Scientist: The target is mRNA interferase from Paenibacillus: MSLVMERRGAEAKTIKRMEVWEVDLPAGDGSVQGGHRPCVVISNDMGNKYSPVVIVVPLTSSKLKKRMPTHVFVDANECGVFNDSTALCEQVLTVKKERLQYKIFEMPKNYIGKIRNAINISLSL

The starting antibody Fv, numbered sequentially along its heavy (H:) and light (L:) chains, is: VH: QITLKESGPTLVKPTQTLTLTCTFSGFSLSNPDFRASWIRQPPGKALEWLALIGSFDGKQNNPSLKSRLTVTKDTSKNQVVLTMTNMDPVDTATYYCARVNKYISFGYWGQGTLVTVSS VL: DIQMTQSPSSLSTSVGDRVTITCRASQGVDDHLAWYQQKPGKAPKLLIYEASNLESGVASRFSGSGSGTDFTFTISSLQPEDVATYFCQQRGHSLMTFGQGTKLEIK

In silico complex, binder last:
Amino acid sequence: MSLVMERRGAEAKTIKRMEVWEVDLPAGDGSVQGGHRPCVVISNDMGNKYSPVVIVVPLTSSKLKKRMPTHVFVDANECGVFNDSTALCEQVLTVKKERLQYKIFEMPKNYIGKIRNAINISLSL
Amino acid sequence: QITLKESGPTLVKPTQTLTLTCTFSGFSLSNPDFRASWIRQPPGKALEWLALIGSFDGKQNNPSLKSRLTVTKDTSKNQVVLTMTNMDPVDTATYYCARVNKYISFGYWGQGTLVTVSS
Amino acid sequence: DIQMTQSPSSLSTSVGDRVTITCRASQGVDDHLAWYQQKPGKAPKLLIYEASNLESGVASRFSGSGSGTDFTFTISSLQPEDVATYFCQQRGHSLMTFGQGTKLEIK
Repeated sequence: MSLVMERRGAEAKTIKRMEVWEVDLPAGDGSVQGGHRPCVVISNDMGNKYSPVVIVVPLTSSKLKKRMPTHVFVDANECGVFNDSTALCEQVLTVKKERLQYKIFEMPKNYIGKIRNAINISLSL
Repeated sequence: QITLKESGPTLVKPTQTLTLTCTFSGFSLSNPDFRASWIRQPPGKALEWLALIGSFDGKQNNPSLKSRLTVTKDTSKNQVVLTMTNMDPVDTATYYCARVNKYISFGYWGQGTLVTVSS
Repeated sequence: DIQMTQSPSSLSTSVGDRVTITCRASQGVDDHLAWYQQKPGKAPKLLIYEASNLESGVASRFSGSGSGTDFTFTISSLQPEDVATYFCQQRGHSLMTFGQGTKLEIK
């Protein structure tokens, strides 16, 4: 159960579900989000603790042409951040923990259901 | 009219924890549009943003200081509280609280409180 | 991290003159930039928000322009009460930074 612990120094970062981190994503391709951007961690905390990777969804502050049921609005006032954003739950990504630069904020608990529902829609669950 | 006032110790020893309180008048922290920020300014230097807190207790800390900062609010007292651990002489600054408007600018500031960190 | 570079760092000019101060961001910030005035011992006062919008109650001789990375603040006709330090503030998606300031004096 320690296969992945040696890779990064397990004590370097503590990453929890529903935390939003600045993540160094690979360059974008068309509508696929890339570059340094905020991402919310959606993987469970057992995986977040022991796996060398986490599963994330990118946030964008750009105005979207068309609202989709896979999009979750992230209200700046509710979250205590500077900018409104949208979680693009159709763009589920696996990233190495080393790509997470720093924690920006933690989404309030009322967003758990919203994110779950949007992911379920995206994956037909 | 909206006013903000910082209060707390003006002298702190290295390694101690600083607690500052910002009291709002003329604006309720129950307002769903509430956001407030802590900002500091070392003598003769640029302003540095510290933290932001929102209406649902969402919080964002400056990542260069993230493990040292805690921001809370007490709606019943109309107060925002900053706690900063392990103070060092480089943390000597005037500390401001400010209200964040919808354009992400600081239209209302407290008068500031100088905190000196020295043995 | 987005760095802000203000120019000049200090400026001495005469009453009635036009004053121009610039800020350059290391990355694009669209129009998400504000300008502040700070007098010694006082808290900053917001003058311009969203690059070009005059804050309520601020004199019309103050103006701002620009977008992306290059921003300009102008005082059209300097008044004695305008002696202060002026600085910009940007807000990115995850961080906020302030310019180092421009100290304005009357000669």

Colleague: All structures and binding effects here are computed predictions, not laboratory measurements.

Scientist: Is H:I104M/L:M96L, in CDR-H3 and CDR-L3, expected to enhance or reduce affinity?

Colleague: The starting design, our reference, has no reliable placement on the target, so its contacts are unknown. The pair is expected to do neither. Both new side chains rest against target Phe82, but exchanging similarly sized hydrophobic residues probably changes little.

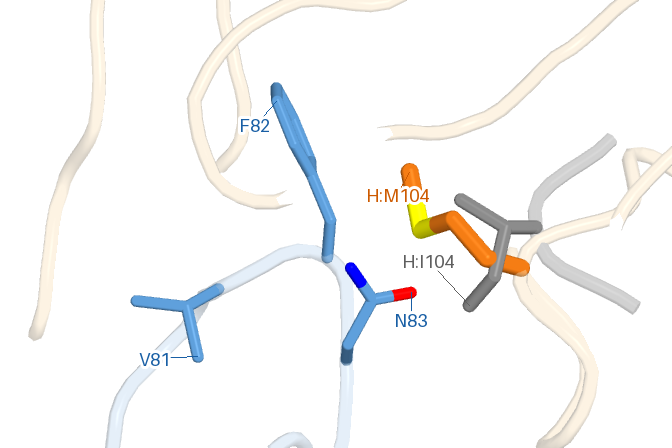
H:I104M beside target Phe82, with the old side chain gray, the new one orange and target residues blue. Each close-up shows one of several predicted models, with close polar atoms joined by dashes; the text follows the consensus of the predictions, so the two can differ.

Scientist: Will H:F56N/L:H93L, in CDR-H2 and CDR-L3, let the binder engage more strongly?

Colleague: No, about as strongly in the prediction. H:Asn56 contacts target Glu78 and hydrogen-bonds to its backbone, while L:Leu93 meets target Pro38 and Leu59. These contacts don't explain the lack of gain.

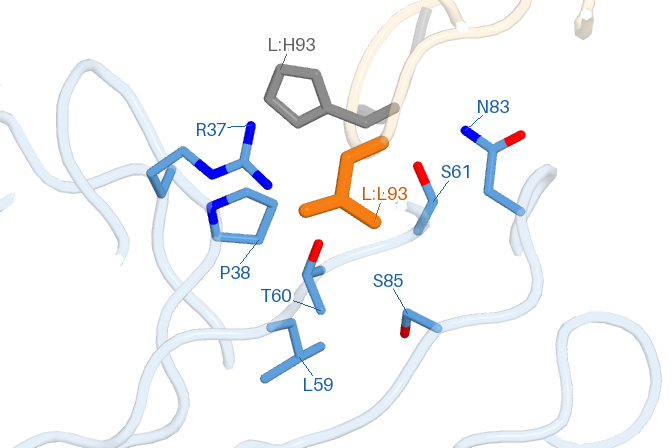
L:H93L with target Pro38, Leu59 and Asn83.

Scientist: For H:G54E in CDR-H2, which way does binding move?

Colleague: Downward: predicted binding deteriorates. This variant can't be placed reliably either. Perhaps the loop needs glycine's small size or flexibility.

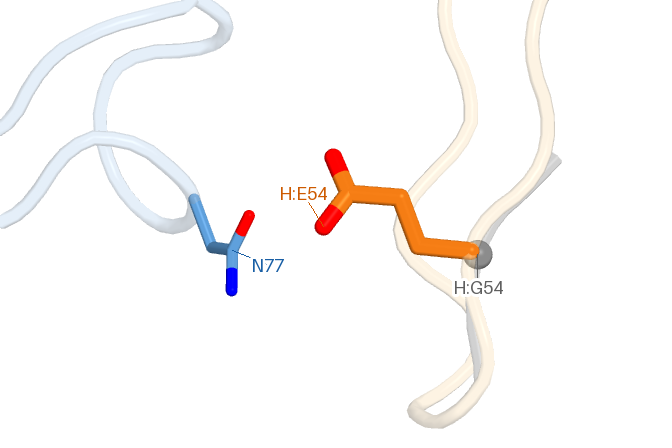
H:G54E near target Asn77, with the old binder superimposed on the new pose.

Scientist: Should L:L95T in CDR-L3 raise or lower affinity?

Colleague: Neither is expected. With the smaller, more polar threonine, the binding arrangement remains uncertain.

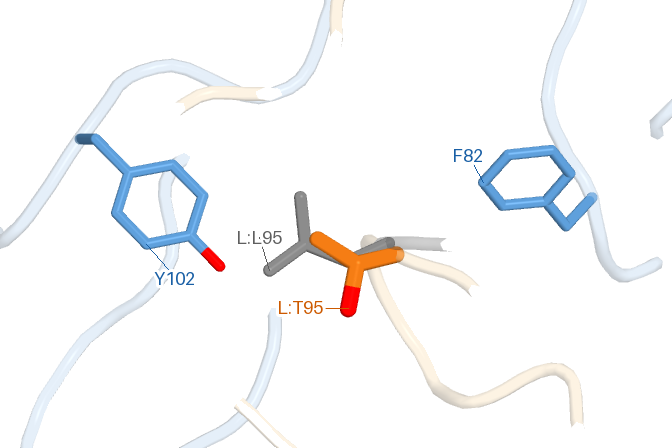
L:L95T with target Phe82 and Tyr102.

Scientist: Will L:R91T, in the same loop, strengthen engagement?

Colleague: No, modelled binding is similar. The backbone of L:Thr91 hydrogen-bonds to target Asn83, an interaction that needs no particular side chain.

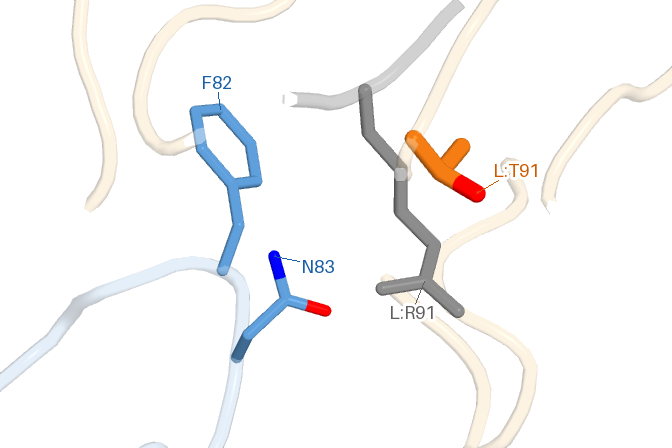
L:R91T beside target Phe82 and Asn83.

Scientist: In which direction does H:R35I, in CDR-H1, shift binding?

Colleague: Downward, by prediction. Losing arginine's charge and hydrogen-bond donors may matter, but there is no dependable pose to confirm that.

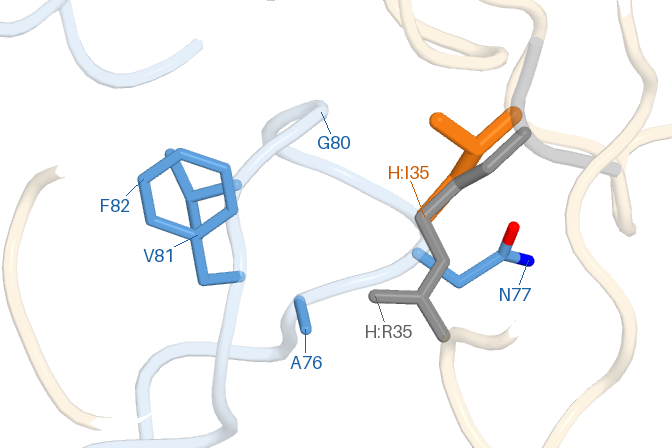
H:R35I with target Asn77, Val81 and Phe82.

Scientist: Is H:G54L/H:N61Y, both in CDR-H2, expected to enhance or reduce affinity?

Colleague: It is expected to reduce it. Placement is again uncertain, and neither mutation can be singled out, though both replacements of H:Gly54 now accompany a decline.

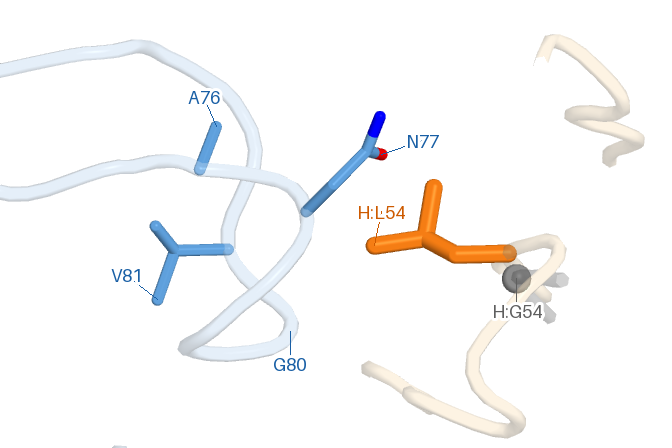
H:G54L near target Asn77 and Gly80, with the old binder superimposed on the new pose.

Scientist: Will H:I104G in CDR-H3 let the binder engage more strongly?

Colleague: Yes, far more strongly in the prediction, and this variant becomes the reference. The binder now has a credible pose, with H:Gly104 just grazing target Phe82. Since methionine here brings no gain in its paired variant, the likely benefit is removing bulk, making room for that aromatic ring or letting the loop bend.

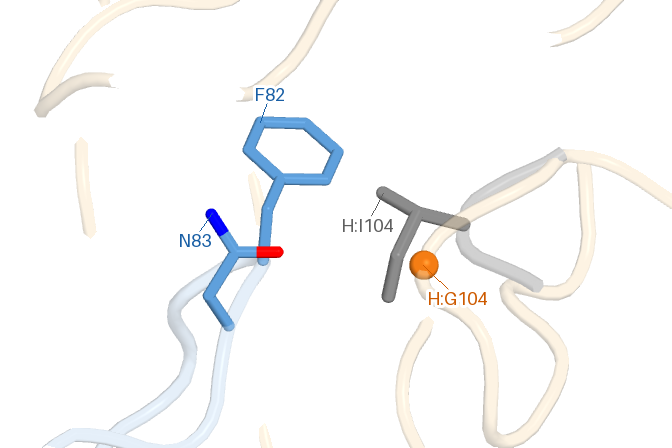
H:I104G beside target Phe82 and Asn83.

Scientist: With H:I104G carried forward, which way does H:L52F/H:G58L move binding?

Colleague: In CDR-H2, H:Leu52 lies against target Gly80, Val81 and Phe82, while H:Gly58 skims target Glu78, Cys79 and Gly80. Predicted binding falls sharply. The variant loses its reliable pose, suggesting that added bulk at one or both positions crowds the target loop.

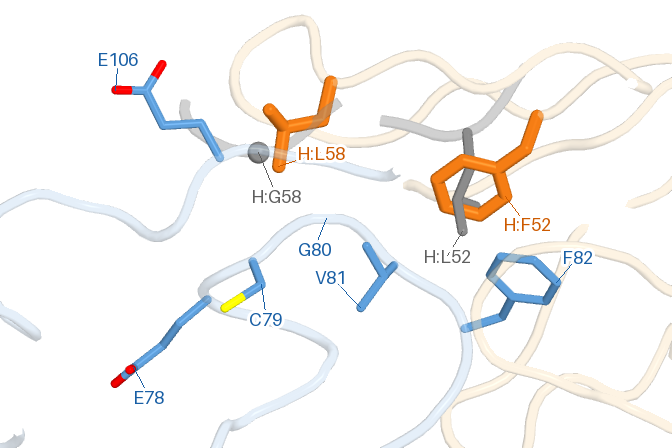
H:L52F/H:G58L along target Glu78 through Phe82.

Scientist: Should H:G58N/L:H32Q enhance or reduce affinity?

Colleague: H:Gly58 has those same light contacts, and L:His32 in CDR-L1 brushes target Ser61 and Asn83. Reduced affinity is expected. L:Gln32 keeps its faint contacts, and H:Asn58 hydrogen-bonds to the backbone of target Glu78 and Cys79. Elsewhere, packing around target Phe82 increases and L:Glu50 forms a salt bridge with target Lys63. However, H:Ser55 loses its hydrogen bonds to target Asn77, which may outweigh those additions.

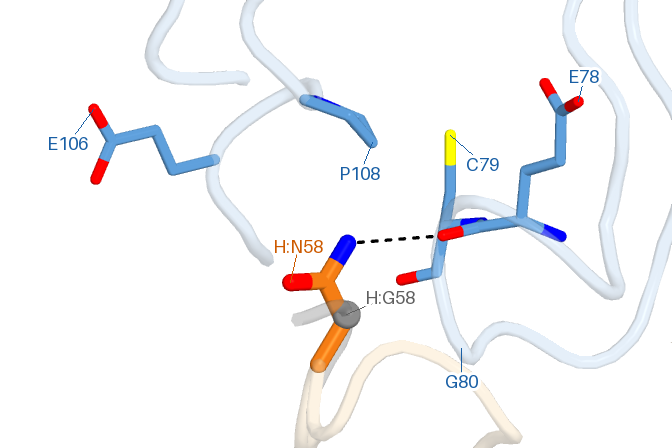
H:G58N with target Glu78, Cys79 and Gly80.

Scientist: Will H:I53Y/L:G92D give a stronger hold?

Colleague: H:Ile53 in CDR-H2 scarcely reaches target Gly80, and L:Gly92 in CDR-L3 grazes target Ser61 and Asn83. No, the predicted hold is weaker. H:Tyr53 still only skims target Gly80, L:Asp92 brushes target Phe82 and Asn83, and L:Leu95 loses its packing against target Tyr102. The larger residues may shift the loops without adding useful contact.

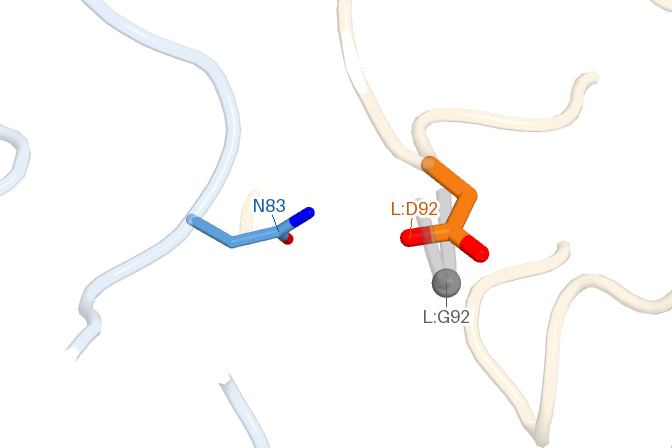
L:G92D beside target Asn83.

Scientist: For H:D33A in CDR-H1, what is the direction of any change?

Colleague: H:Asp33 makes only marginal contact with target Asn77. No change in binding is predicted. Alanine sits much the same way, so the carboxylate seems dispensable.

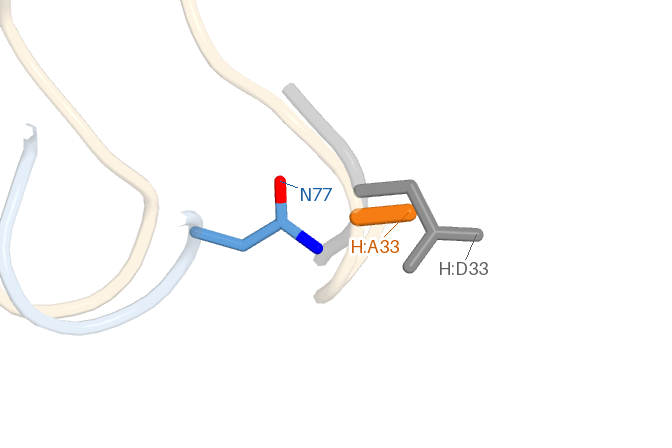
H:D33A near target Asn77.

Scientist: Is H:R35T/H:S55Y expected to raise or lower affinity?

Colleague: H:Arg35 rests against target Ala76 and Asn77, hydrogen-bonding to the latter and to the backbone of target Val81 and Phe82. H:Ser55 bonds to the backbone of target Asn77. Lower affinity is expected. H:Thr35 keeps only a hydrogen bond to that asparagine, which H:Tyr55 merely brushes. Losing this network probably costs more than L:Arg91 recovers by newly packing against target Asn83.

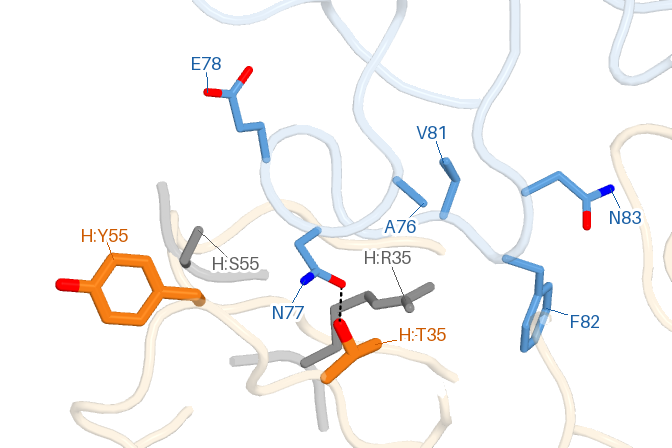
H:R35T/H:S55Y with target Ala76, Asn77, Val81 and Phe82.

Scientist: Will H:P32A in CDR-H1 strengthen engagement?

Colleague: H:Pro32 lightly touches target Asn77. No, computed binding is about the same. Alanine keeps that touch and H:Val100 gains packing against target Phe82; proline's rigidity appears unnecessary.

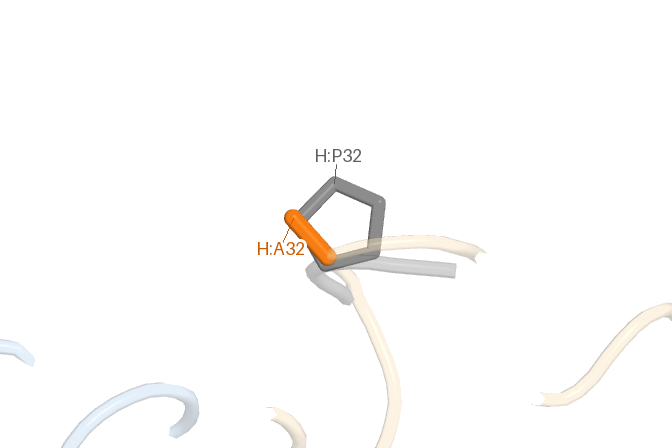
H:P32A, with no target residue close enough to draw.

Scientist: Which way does L:R91N move binding?

Colleague: L:Arg91 lies against target Phe82 and hydrogen-bonds to target Asn83 through both backbone and side chain. Predicted binding moves neither way. Asparagine preserves the packing and backbone bond, suggesting that arginine's charge and side-chain bond add little.

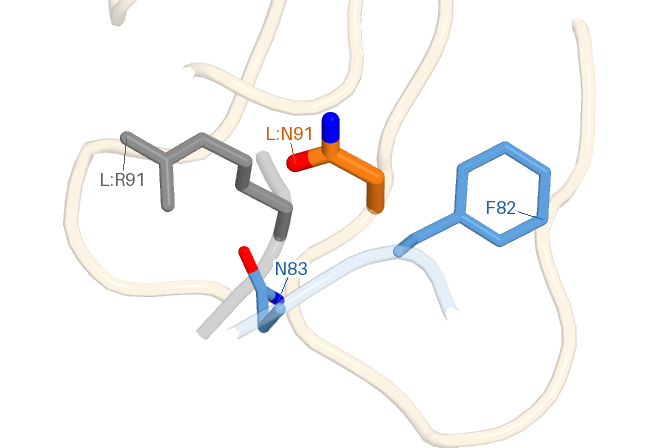
L:R91N beside target Phe82 and Asn83.

Scientist: Should H:F56N alone enhance or reduce affinity?

Colleague: H:Phe56 sits against target Glu78 and Pro108. Neither effect is expected. Asparagine retains only the glutamate contact, so an aromatic ring against the proline seems optional.

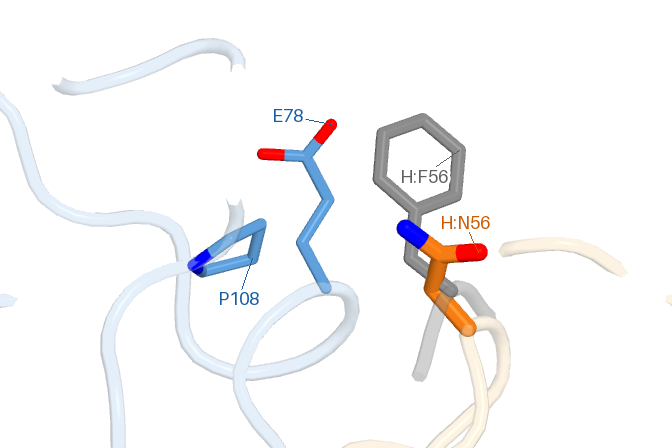
H:F56N with target Glu78 and Pro108.

Scientist: Will H:L52T/H:F56K let the binder engage more strongly?

Colleague: H:Leu52 contacts target Gly80, Val81 and Phe82, and H:Phe56 contacts target Glu78 and Pro108. Yes, stronger binding is predicted, and this becomes the reference. H:Thr52 gives up only the valine contact, while H:Lys56 keeps both partners and adds a backbone-to-backbone hydrogen bond with target Glu78.

Nearby, H:Lys59 pairs backbones with target Cys79, H:Gln60 meets target Val81 and H:Arg35 meets target Gly80, although H:Arg35 and H:Ser55 each lose a hydrogen bond. The smaller threonine may let CDR-H2 settle closer, and lysine may suit the neighbouring glutamate's charge, but their contributions can't be separated.

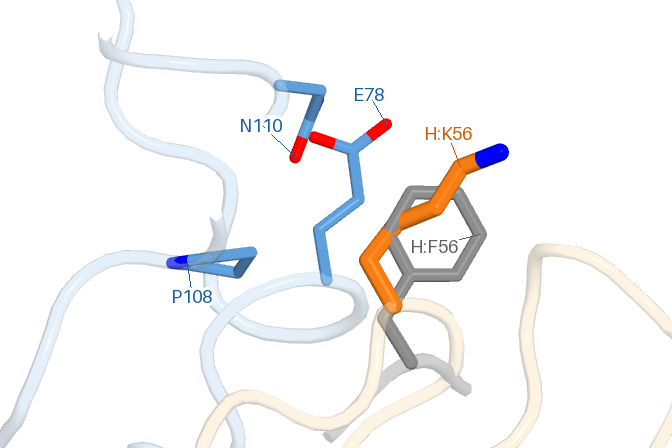
H:F56K with target Glu78, Pro108 and Asn110.

Scientist: Which variant ranks highest overall?

Colleague: H:L52T/H:F56K/H:I104G, which is predicted to bind far better than the start, with moderate confidence in its interface. Its sequence is: VH: QITLKESGPTLVKPTQTLTLTCTFSGFSLSNPDFRASWIRQPPGKALEWLATIGSKDGKQNNPSLKSRLTVTKDTSKNQVVLTMTNMDPVDTATYYCARVNKYGSFGYWGQGTLVTVSS VL: DIQMTQSPSSLSTSVGDRVTITCRASQGVDDHLAWYQQKPGKAPKLLIYEASNLESGVASRFSGSGSGTDFTFTISSLQPEDVATYFCQQRGHSLMTFGQGTKLEIK

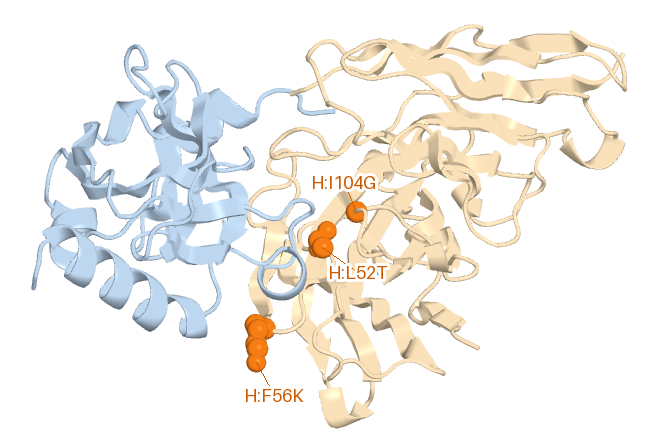
The whole final complex, with the target pale blue, the binder pale orange and the H:L52T/H:F56K/H:I104G sites as orange spheres.

Scientist: What does this target want from a binder?

Colleague: The predictions favor a roomy, largely hydrophobic pocket for target Phe82, lined by H:Trp49, H:Thr52, H:Val100, H:Phe106, L:Arg91 and L:Met96, with glycine at H:104.

They also favor hydrogen bonds along target Asn77 through Asn83. H:Ser55, H:Lys56, H:Gly58 and H:Lys59 supply backbone pairing, the long, polar H:Arg35 reaches target Asn77 and Val81, and CDR-L3 holds target Asn83. Around this core, H:Gln60 packs against target Ile104 and Phe105, L:Ser94 bonds to target Glu22, and hydrophobic H:Pro63 and L:Leu95 meet target Tyr102.

H:32, H:33, H:56 and L:91 appear tolerant of substitution. The predictions argue against shortening H:Arg35, replacing H:Gly54 or H:Gly58, or adding bulk at H:52, H:53, H:55 or L:92, though much of that evidence comes from paired mutations. Overall, they favor compact side chains where the two backbones need to meet.